# Mutating a helical minibinder against a DUF6299 protein

The target was a DUF6299 family protein from Amycolatopsis, possibly a single domain of it.

Target sequence: MSKRLATLATILATTGLLAAPPALADTSTITIDASGPLTVASAKVSGTYRCDRPVTPQTVFVSTSLGQNGISRTIGHGTFANCDGQPHSYTASGTFTEPPFVSGPVKATSLLMSLAATGLPLPNFLATATRDLSWQQ

Starting minibinder, 94 residues: NLGKYYKSFKEALEILVEMLKNSDNPEEKEELKKIMKKIYKTLKKEEEKLEKLLKDKKNKKDKSLKRKLKLIEKMIEEFEEVMGEIEDDDDDDN

Folding the sequences together gives this model.
């Protein structure tokens, strides 16, 4: 434990261990479906993800956000990912009381992220996707 | 980079909190509660270890240990803030 703490602290001092090398990318995938315009009443983003069963205990999540002009908002509450090597669908939906977005393009970003379930809770970004969608005020 | 790691931790924690608040699956809620309790206990243990190490004269000026402790303290602060929100919403009057 103390030697793992020292190793972990070294990891926390660098960004290299939080980012996978591109050559080792990614049996994990996530997509964002095309859709018609999003509105405050019907902000819904869907897609498909896939991840292999973790070799060590992990909690894995799907989360989606919308961005426009430097403003970003998470849509929905996220969900557990089922990492069993098979594709699964997800839906992120929400209602905005005072939407920060104006009519025009918004960028959806969906992310598949794990968090170590034992030891220090180290996050790992397994997959991410972006898609340009439309916001209609 | 410590800022990126903290941001990633904060994002993961926000997802866990939203799932706990909005899940209607008792097994999922119980698993989430166990995960969150374990995270907090682990952070508090790491804080205590680092504080003890930094009280030792051999380590008193170790900048790497100080940075580690600041990161852990920040993560604990964020966790306690969100746990306060959960307790407010999960008030179970009998």
């Amino acid at each position: 434990m103390s030697k793992r703490l020292a190793t972990l602290a070294t990891i926390l001092a660098t960004t290299g261990l939080l980012a996978a090398p591109p050559a080792l990318a990614d049996t994990s995938t996530i997509t964002i479906d095309a859709s018609g315009p999003l509105t405050v009443a019907s902000a819904k983003v869907s897609g498909t993800y896939r991840c292999d069963r973790p070799v060590t205990p992990q909690t894995v999540f799907v989360s989606t956000s919308l961005g426009q002009n430097g403003i970003s908002r998470t849509i929905g509450h996220g969900t557990f990912a089922n990492c069993d090597g098979q594709p699964h669908s997800y839906t992120a939906s929400g209602t905005f009381t005072e939407p920060p977005f104006v009519s025009g393009p918004v960028k959806a970003t969906s992310l598949l992220m794990s968090l170590a379930a034992t030891g220090l809770p180290l996050p790992n970004f397994l997959a991410t996707a972006t898609r340009d969608l439309s916001w209609q005020q | 980079n410590l800022g990126k790691y903290y941001k990633s931790f904060k994002e993961a924690l926000e997802i866990l909190v939203e799932m706990l608040k909005n899940s209607d699956n008792p097994e999922e809620k119980e698993e989430l509660k166990k995960i969150m309790k374990k995270i907090y206990k682990t952070l508090k243990k790491e804080e205590e270890k680092l504080e003890k190490l930094l009280k030792d004269k051999k380590n008193k000026k170790d900048k790497s240990l100080k940075r580690k402790l600041k990161l852990i303290e920040k993560m604990i602060e964020e966790f306690e803030e969100v746990m306060g929100e959960i307790e407010d919403d999960d008030d179970d009057d009998n």

All structures and binding effects described here came from computation, not measurement.

The starting design laid two helices across the target's strands and neighboring loops. On helix 1, binder A12, I15, L16 and M19 covered a hydrophobic patch around target F61 and M113. On helix 2, binder L32 met target F80, I35 met T59, and I39, T42 and L43 lay along the target's L115 to P121 stretch. Binder M75, on helix 3, also reached target P121. This design was the current lead at the outset, and each new design was made from the lead of the moment.

## E28->K/L71->N

Binder E28, on helix 2, packed against target F80, while binder L71, on helix 3, had no lasting target contact. With both mutations included, the binder was predicted to track the current lead closely, and neither was kept. The pose shifted, K28 met target H77, and N71 stayed out of contact. The charge reversal may have merely traded one peripheral contact for another.

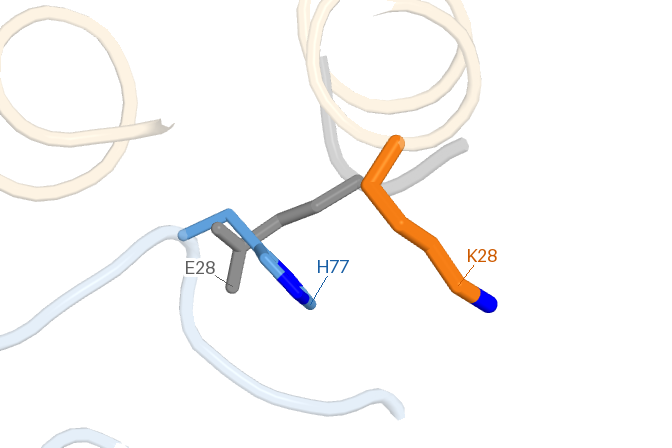
E28->K near target H77, with the old binder laid onto the new pose (old side chain gray, new one orange, target residues blue). These views use one predicted model apiece and draw its polar contacts as dashes; the text counts only contacts that most of the models share.

## K38->E/E46->D

On helix 2, binder K38 grazed target A117 and T118, and binder E46 grazed target L120. This variant was predicted to engage the target less strongly than the current lead, and it was dropped. No reliable pose emerged, so contacts could not explain the loss or assign it to either mutation.

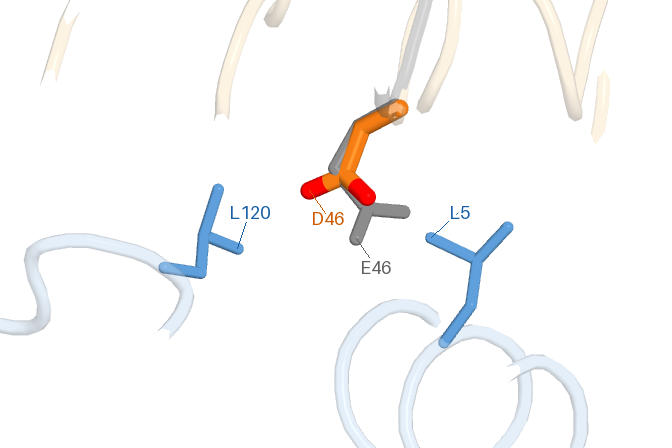
E46->D with target L5 and L120, the variant laid onto the earlier design's pose.

## E11->R/T42->L

Binder E11, on helix 1, brushed target F125, and binder T42, on helix 2, rested on target G119. Together, these mutations increased the predicted affinity, and the design became the current lead. R11 packed on target F125, and L42 on target A117, T118 and P121. Arginine can lie along an aromatic ring, and leucine offers the loop more nonpolar surface than threonine, so either or both could have helped.

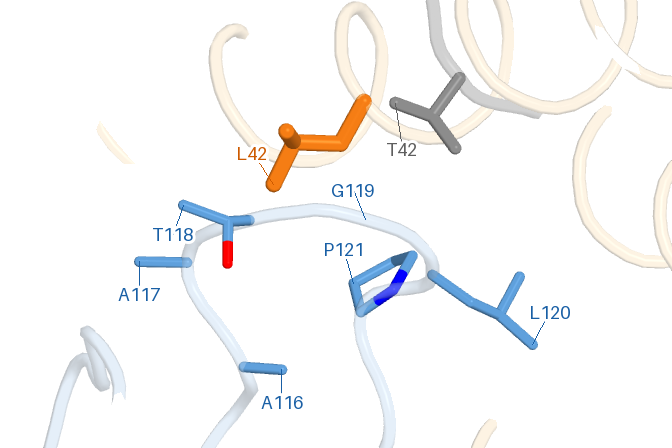
T42->L beside the target stretch from A116 to P121.

## E31->Q

Binder E31, on helix 2, packed against target F80. If tested, E31->Q would be expected to come out level with the current lead, so it was not kept. Q31 met the same ring, suggesting that the contact relied on the side chain's hydrocarbon stem more than its charge.

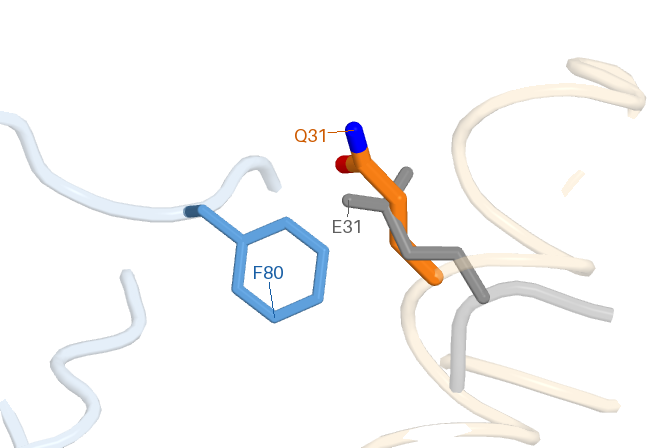
E31->Q beside target F80.

## E18->N/L42->W

Binder E18, on helix 1, packed on and hydrogen-bonded to target T74, while binder L42 lay against target A117, T118 and P121. Per the model, this pair probably lowered affinity, and it was discarded. N18 bonded to the backbone of target G76 and touched H77, while W42 moved onto target L120 and P121. Despite some gains elsewhere, binder L43 lost target P121 and binder I72 lost target L120. The bulky indole may have disturbed packing along the loop, though its effect was not isolated.

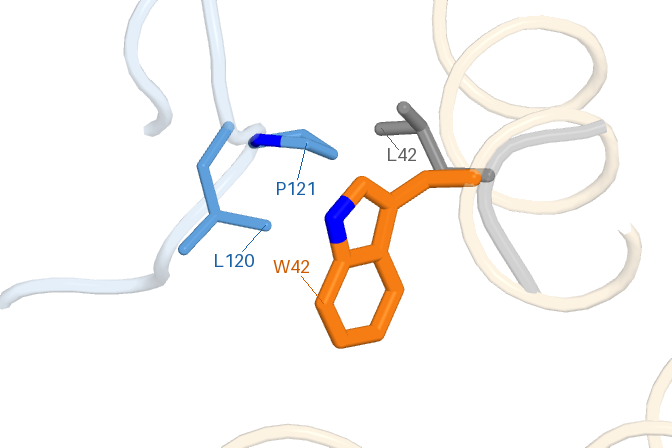
L42->W with target L120 and P121, the old binder laid onto the new pose.

## I35->V

Binder I35, on helix 2, touched target T59, F61 and F80. With I35->V, the complex was predicted to form more readily, and this design became the current lead. V35 kept the same partners with one carbon fewer. The contacts did not explain the gain, although a smaller side chain may have fitted more easily beside the aromatic rings.

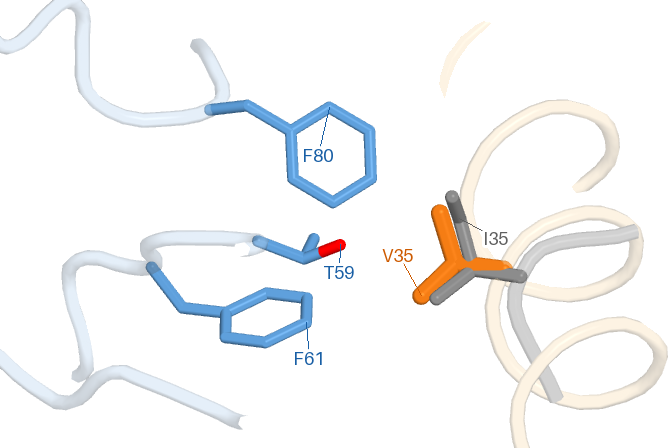
I35->V among target T59, F61 and F80.

## L42->I

Binder L42 still packed on target A117, T118 and P121. Carrying L42->I, the binder was expected to underperform the current lead by a wide margin, so leucine stayed. I42 touched target A117 and G119 but lost T118 and P121, and binder E46 lost target L120. Isoleucine matches leucine in size but branches nearer the backbone, which probably suited this loop poorly.

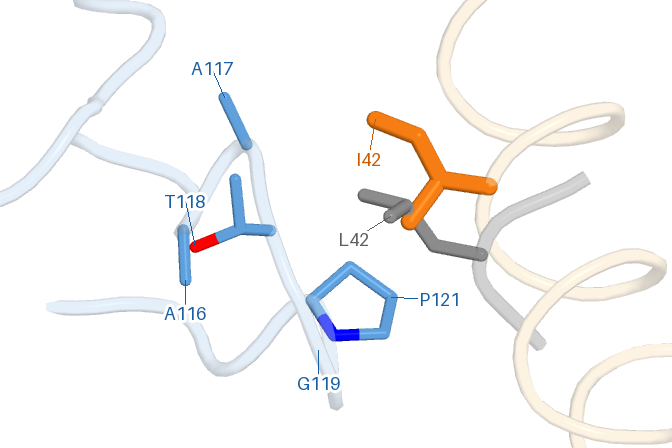
L42->I with target A116, A117, T118, G119 and P121.

## Y5->K

Binder Y5, on helix 1, packed on target L120, L122 and P123 and hydrogen-bonded to the backbone of target P121. The Y5->K variant engaged the target more strongly in the model and became the current lead. K5 retained only target L122, but binder E46 gained target G119 and binder M75 gained target L120. Removing the ring may have let the loop settle against helices 2 and 3, so a residue's own contacts can be a poor guide to its worth.

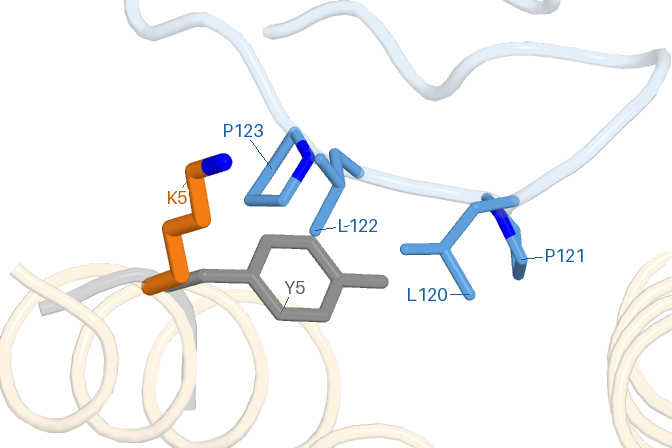
Y5->K beside target L120, P121, L122 and P123.

## S8->D

Binder S8, on helix 1, made only glancing contact with target P123 and F125. S8->D left the predicted affinity essentially unaltered and was not adopted. D8 packed on target F125, but a carboxylate probably had little to gain from an aromatic ring.

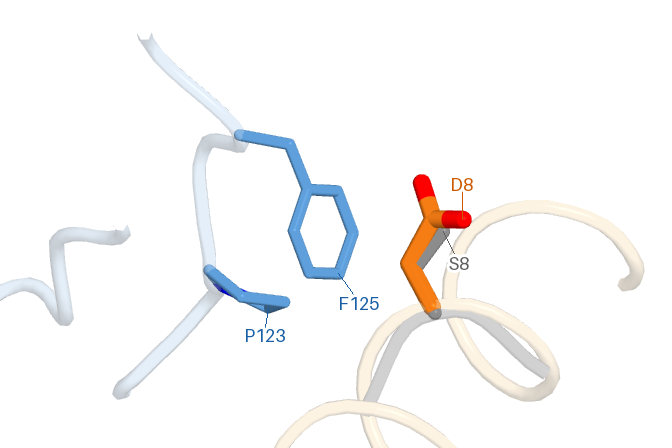
S8->D near target P123 and F125.

## E18->G

Binder E18 rested against target T74. In a test, E18->G would be expected to finish even with the current lead, and glutamate was retained. G18 scarcely reached target T74, implying that this side chain contributed little. That made tryptophan the likelier cause of the E18->N/L42->W loss, without proving it.

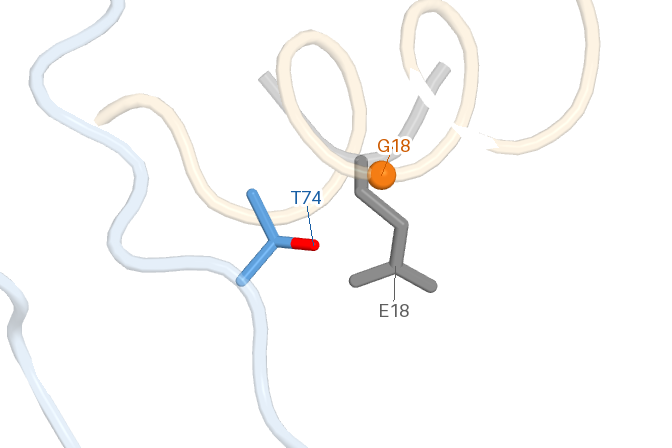
E18->G beside target T74.

## L42->I with K5 in place

In the lead that now carried K5, binder L42 again contacted target A117, T118 and P121. According to the model, L42->I probably lowered affinity, and it was set aside. I42 only skimmed target A117, G119 and P121. Farther away, binder M19 lost target F61 and gained G76, while binder N22 formed a backbone hydrogen bond with target T95. A loss in both backgrounds supported the inference that shape mattered here as well as hydrophobicity.

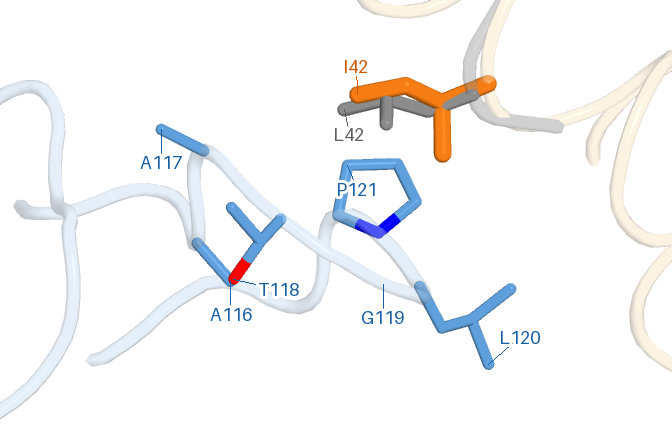
L42->I alongside target residues A116 through P121.

## L16->F

Binder L16, on helix 1, sat against target F61 and M113. With L16->F, the complex was predicted to form far less readily, so the mutation was rejected. F16 kept both partners and added target L115, but binder M19 lost target F61. The larger, rigid ring probably crowded an already filled patch.

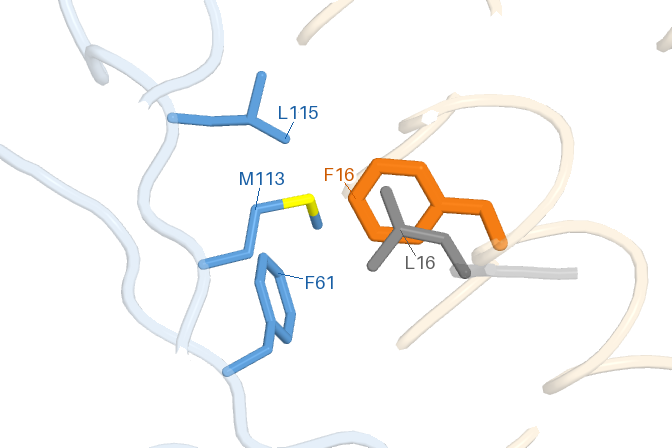
L16->F among target F61, M113 and L115.

## D24->A

Binder D24, in the loop after helix 1, had no persistent target contact. With D24->A included, predicted binding stayed close to that of the current lead, which was retained. A24 packed on target S93 and formed a backbone-to-backbone hydrogen bond with it. Such contacts at a flexible edge apparently added little.

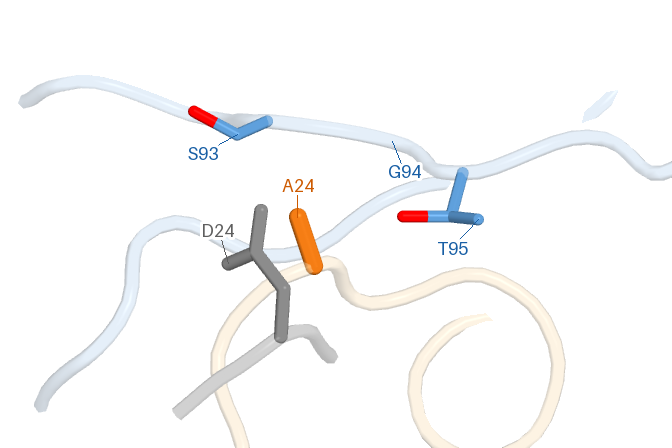
D24->A near target S93, G94 and T95.

## A12->I/K38->L

Binder A12, on helix 1, packed on target M113 and P123, while binder K38 brushed target A117. This variant was predicted to engage the target far less strongly than the current lead and was dropped. It had no trustworthy pose to inspect. Isoleucine may have overfilled the space alanine occupied, but K38 was replaced in both designs that lacked a reliable pose, so either mutation could have been responsible.

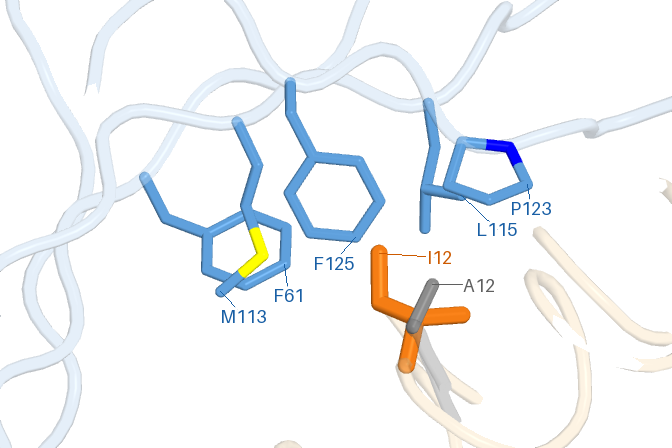
A12->I with target F61, M113, L115, P123 and F125.

## M19->L/N22->A

On helix 1, binder M19 touched target F61, S63 and H77, and binder N22 hydrogen-bonded to the backbone of target T74. This pair increased the computed affinity, giving a new current lead. L19 packed on target F61, S63 and T79, and A22 on target T74 and I75. Binder E28 also gained a hydrogen bond to target T79, and binder K38 packed on target A117. More compact side chains may have seated the helix end better, though their contributions were not separated.

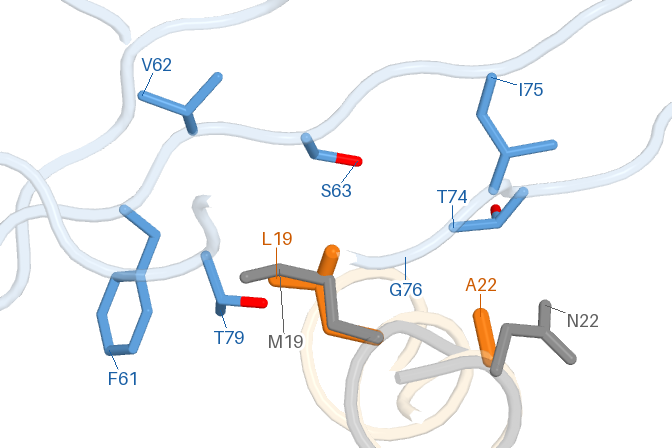
M19->L/N22->A with target F61, V62, S63, T74, I75, G76 and T79.

## E31->K/V35->Q

Binder E31 lay on target F80, and binder V35 on target T59, F61 and F80. If tested, this pair should come out level with the current lead by prediction, and it was not kept. K31 still met target F80. Q35 packed on target T59 and F61 and hydrogen-bonded to T59, but lost F80, while binder K38 lost a hydrogen bond to the backbone of target A117. The gains and losses may have balanced.

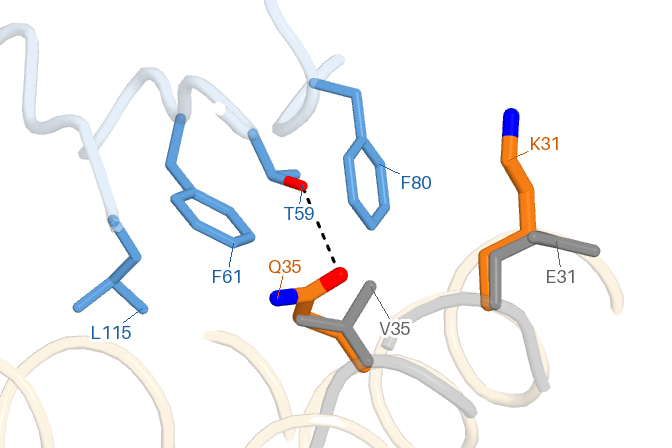
E31->K/V35->Q with target T59, F61, F80 and L115.

## S8->D/V35->Q

Binder S8 now packed on target P123, while binder V35 held target T59, F61 and F80. Per the model, these mutations probably did not alter affinity, and the current lead stood. D8 moved to target F125. Q35 again hydrogen-bonded to target T59, this time keeping F80 and losing F61, and binder K38 again lost its backbone bond. Position 35 seemed to tolerate a polar side chain that could pair with the threonine.

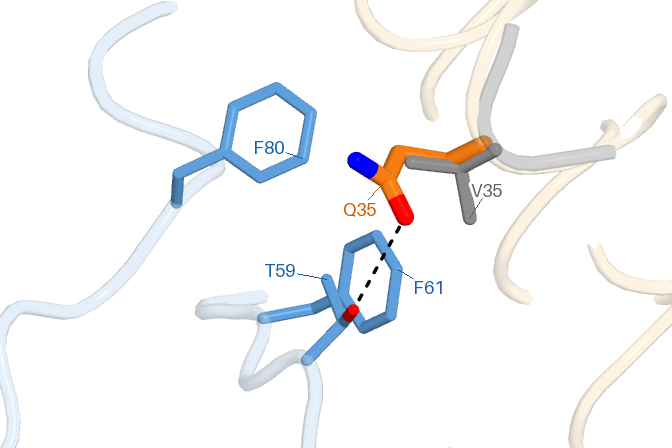
V35->Q among target T59, F61 and F80.

## K68->Y

Binder K68, on helix 3, made no regular contact with the target. With K68->Y, the complex was predicted to form about as readily as before, so lysine stayed. Y68 reached target L120, but binder helices 2 and 3 already touched that residue, perhaps leaving little to gain.

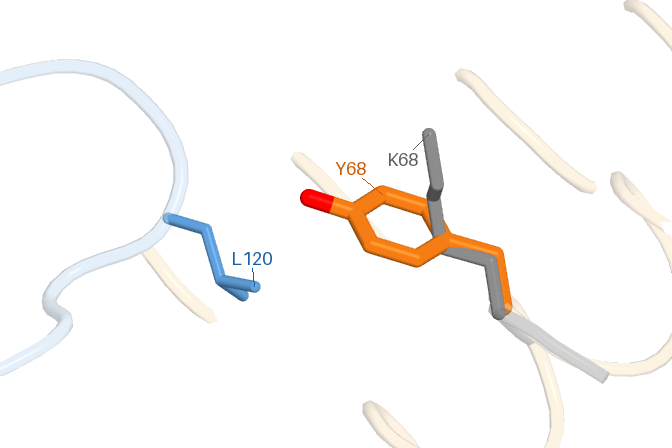
K68->Y beside target L120.

## What this target wants from a binder

The best design overall carried Y5->K/E11->R/M19->L/N22->A/I35->V/T42->L. It was predicted to bind far better than the start, with a confidently modelled interface.

Final sequence: NLGKKYKSFKRALEILVELLKASDNPEEKEELKKVMKKIYKLLKKEEEKLEKLLKDKKNKKDKSLKRKLKLIEKMIEEFEEVMGEIEDDDDDDN

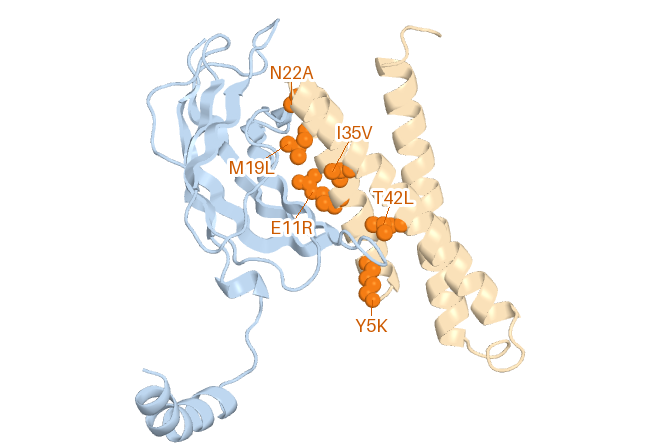
The final complex, with the target pale blue, the binder pale orange, and side chains that differ from the start as orange spheres.

The predictions favored compact, nonpolar side chains over the target's strands. Binder A12, I15, L16, L19, L32 and V35 carried this region, covering target F61, M113 and F80, with A22 beside target T74 and I75. Leucine was preferred to phenylalanine at binder position 16. At 35, valine was preferred to isoleucine, and glutamine was tolerated in paired mutations.

Along the target's A117 to P123 loop, the predictions favored leucine at binder position 42, flanked by I39 and L43, and lysine over tyrosine at position 5. Binder R11 against target F125 belonged to a favorable pair, as did L19 and A22. Changes at binder positions 8, 24, 31 and 68, and glycine at 18, made little predicted difference.

The clearest things to avoid, by these predictions, were isoleucine at binder position 42 and phenylalanine at 16. Paired mutations also advised caution about tryptophan at 42, enlarging A12, replacing K38 and shortening E46. Overall, the models favored a close fit over added bulk or extra peripheral contacts.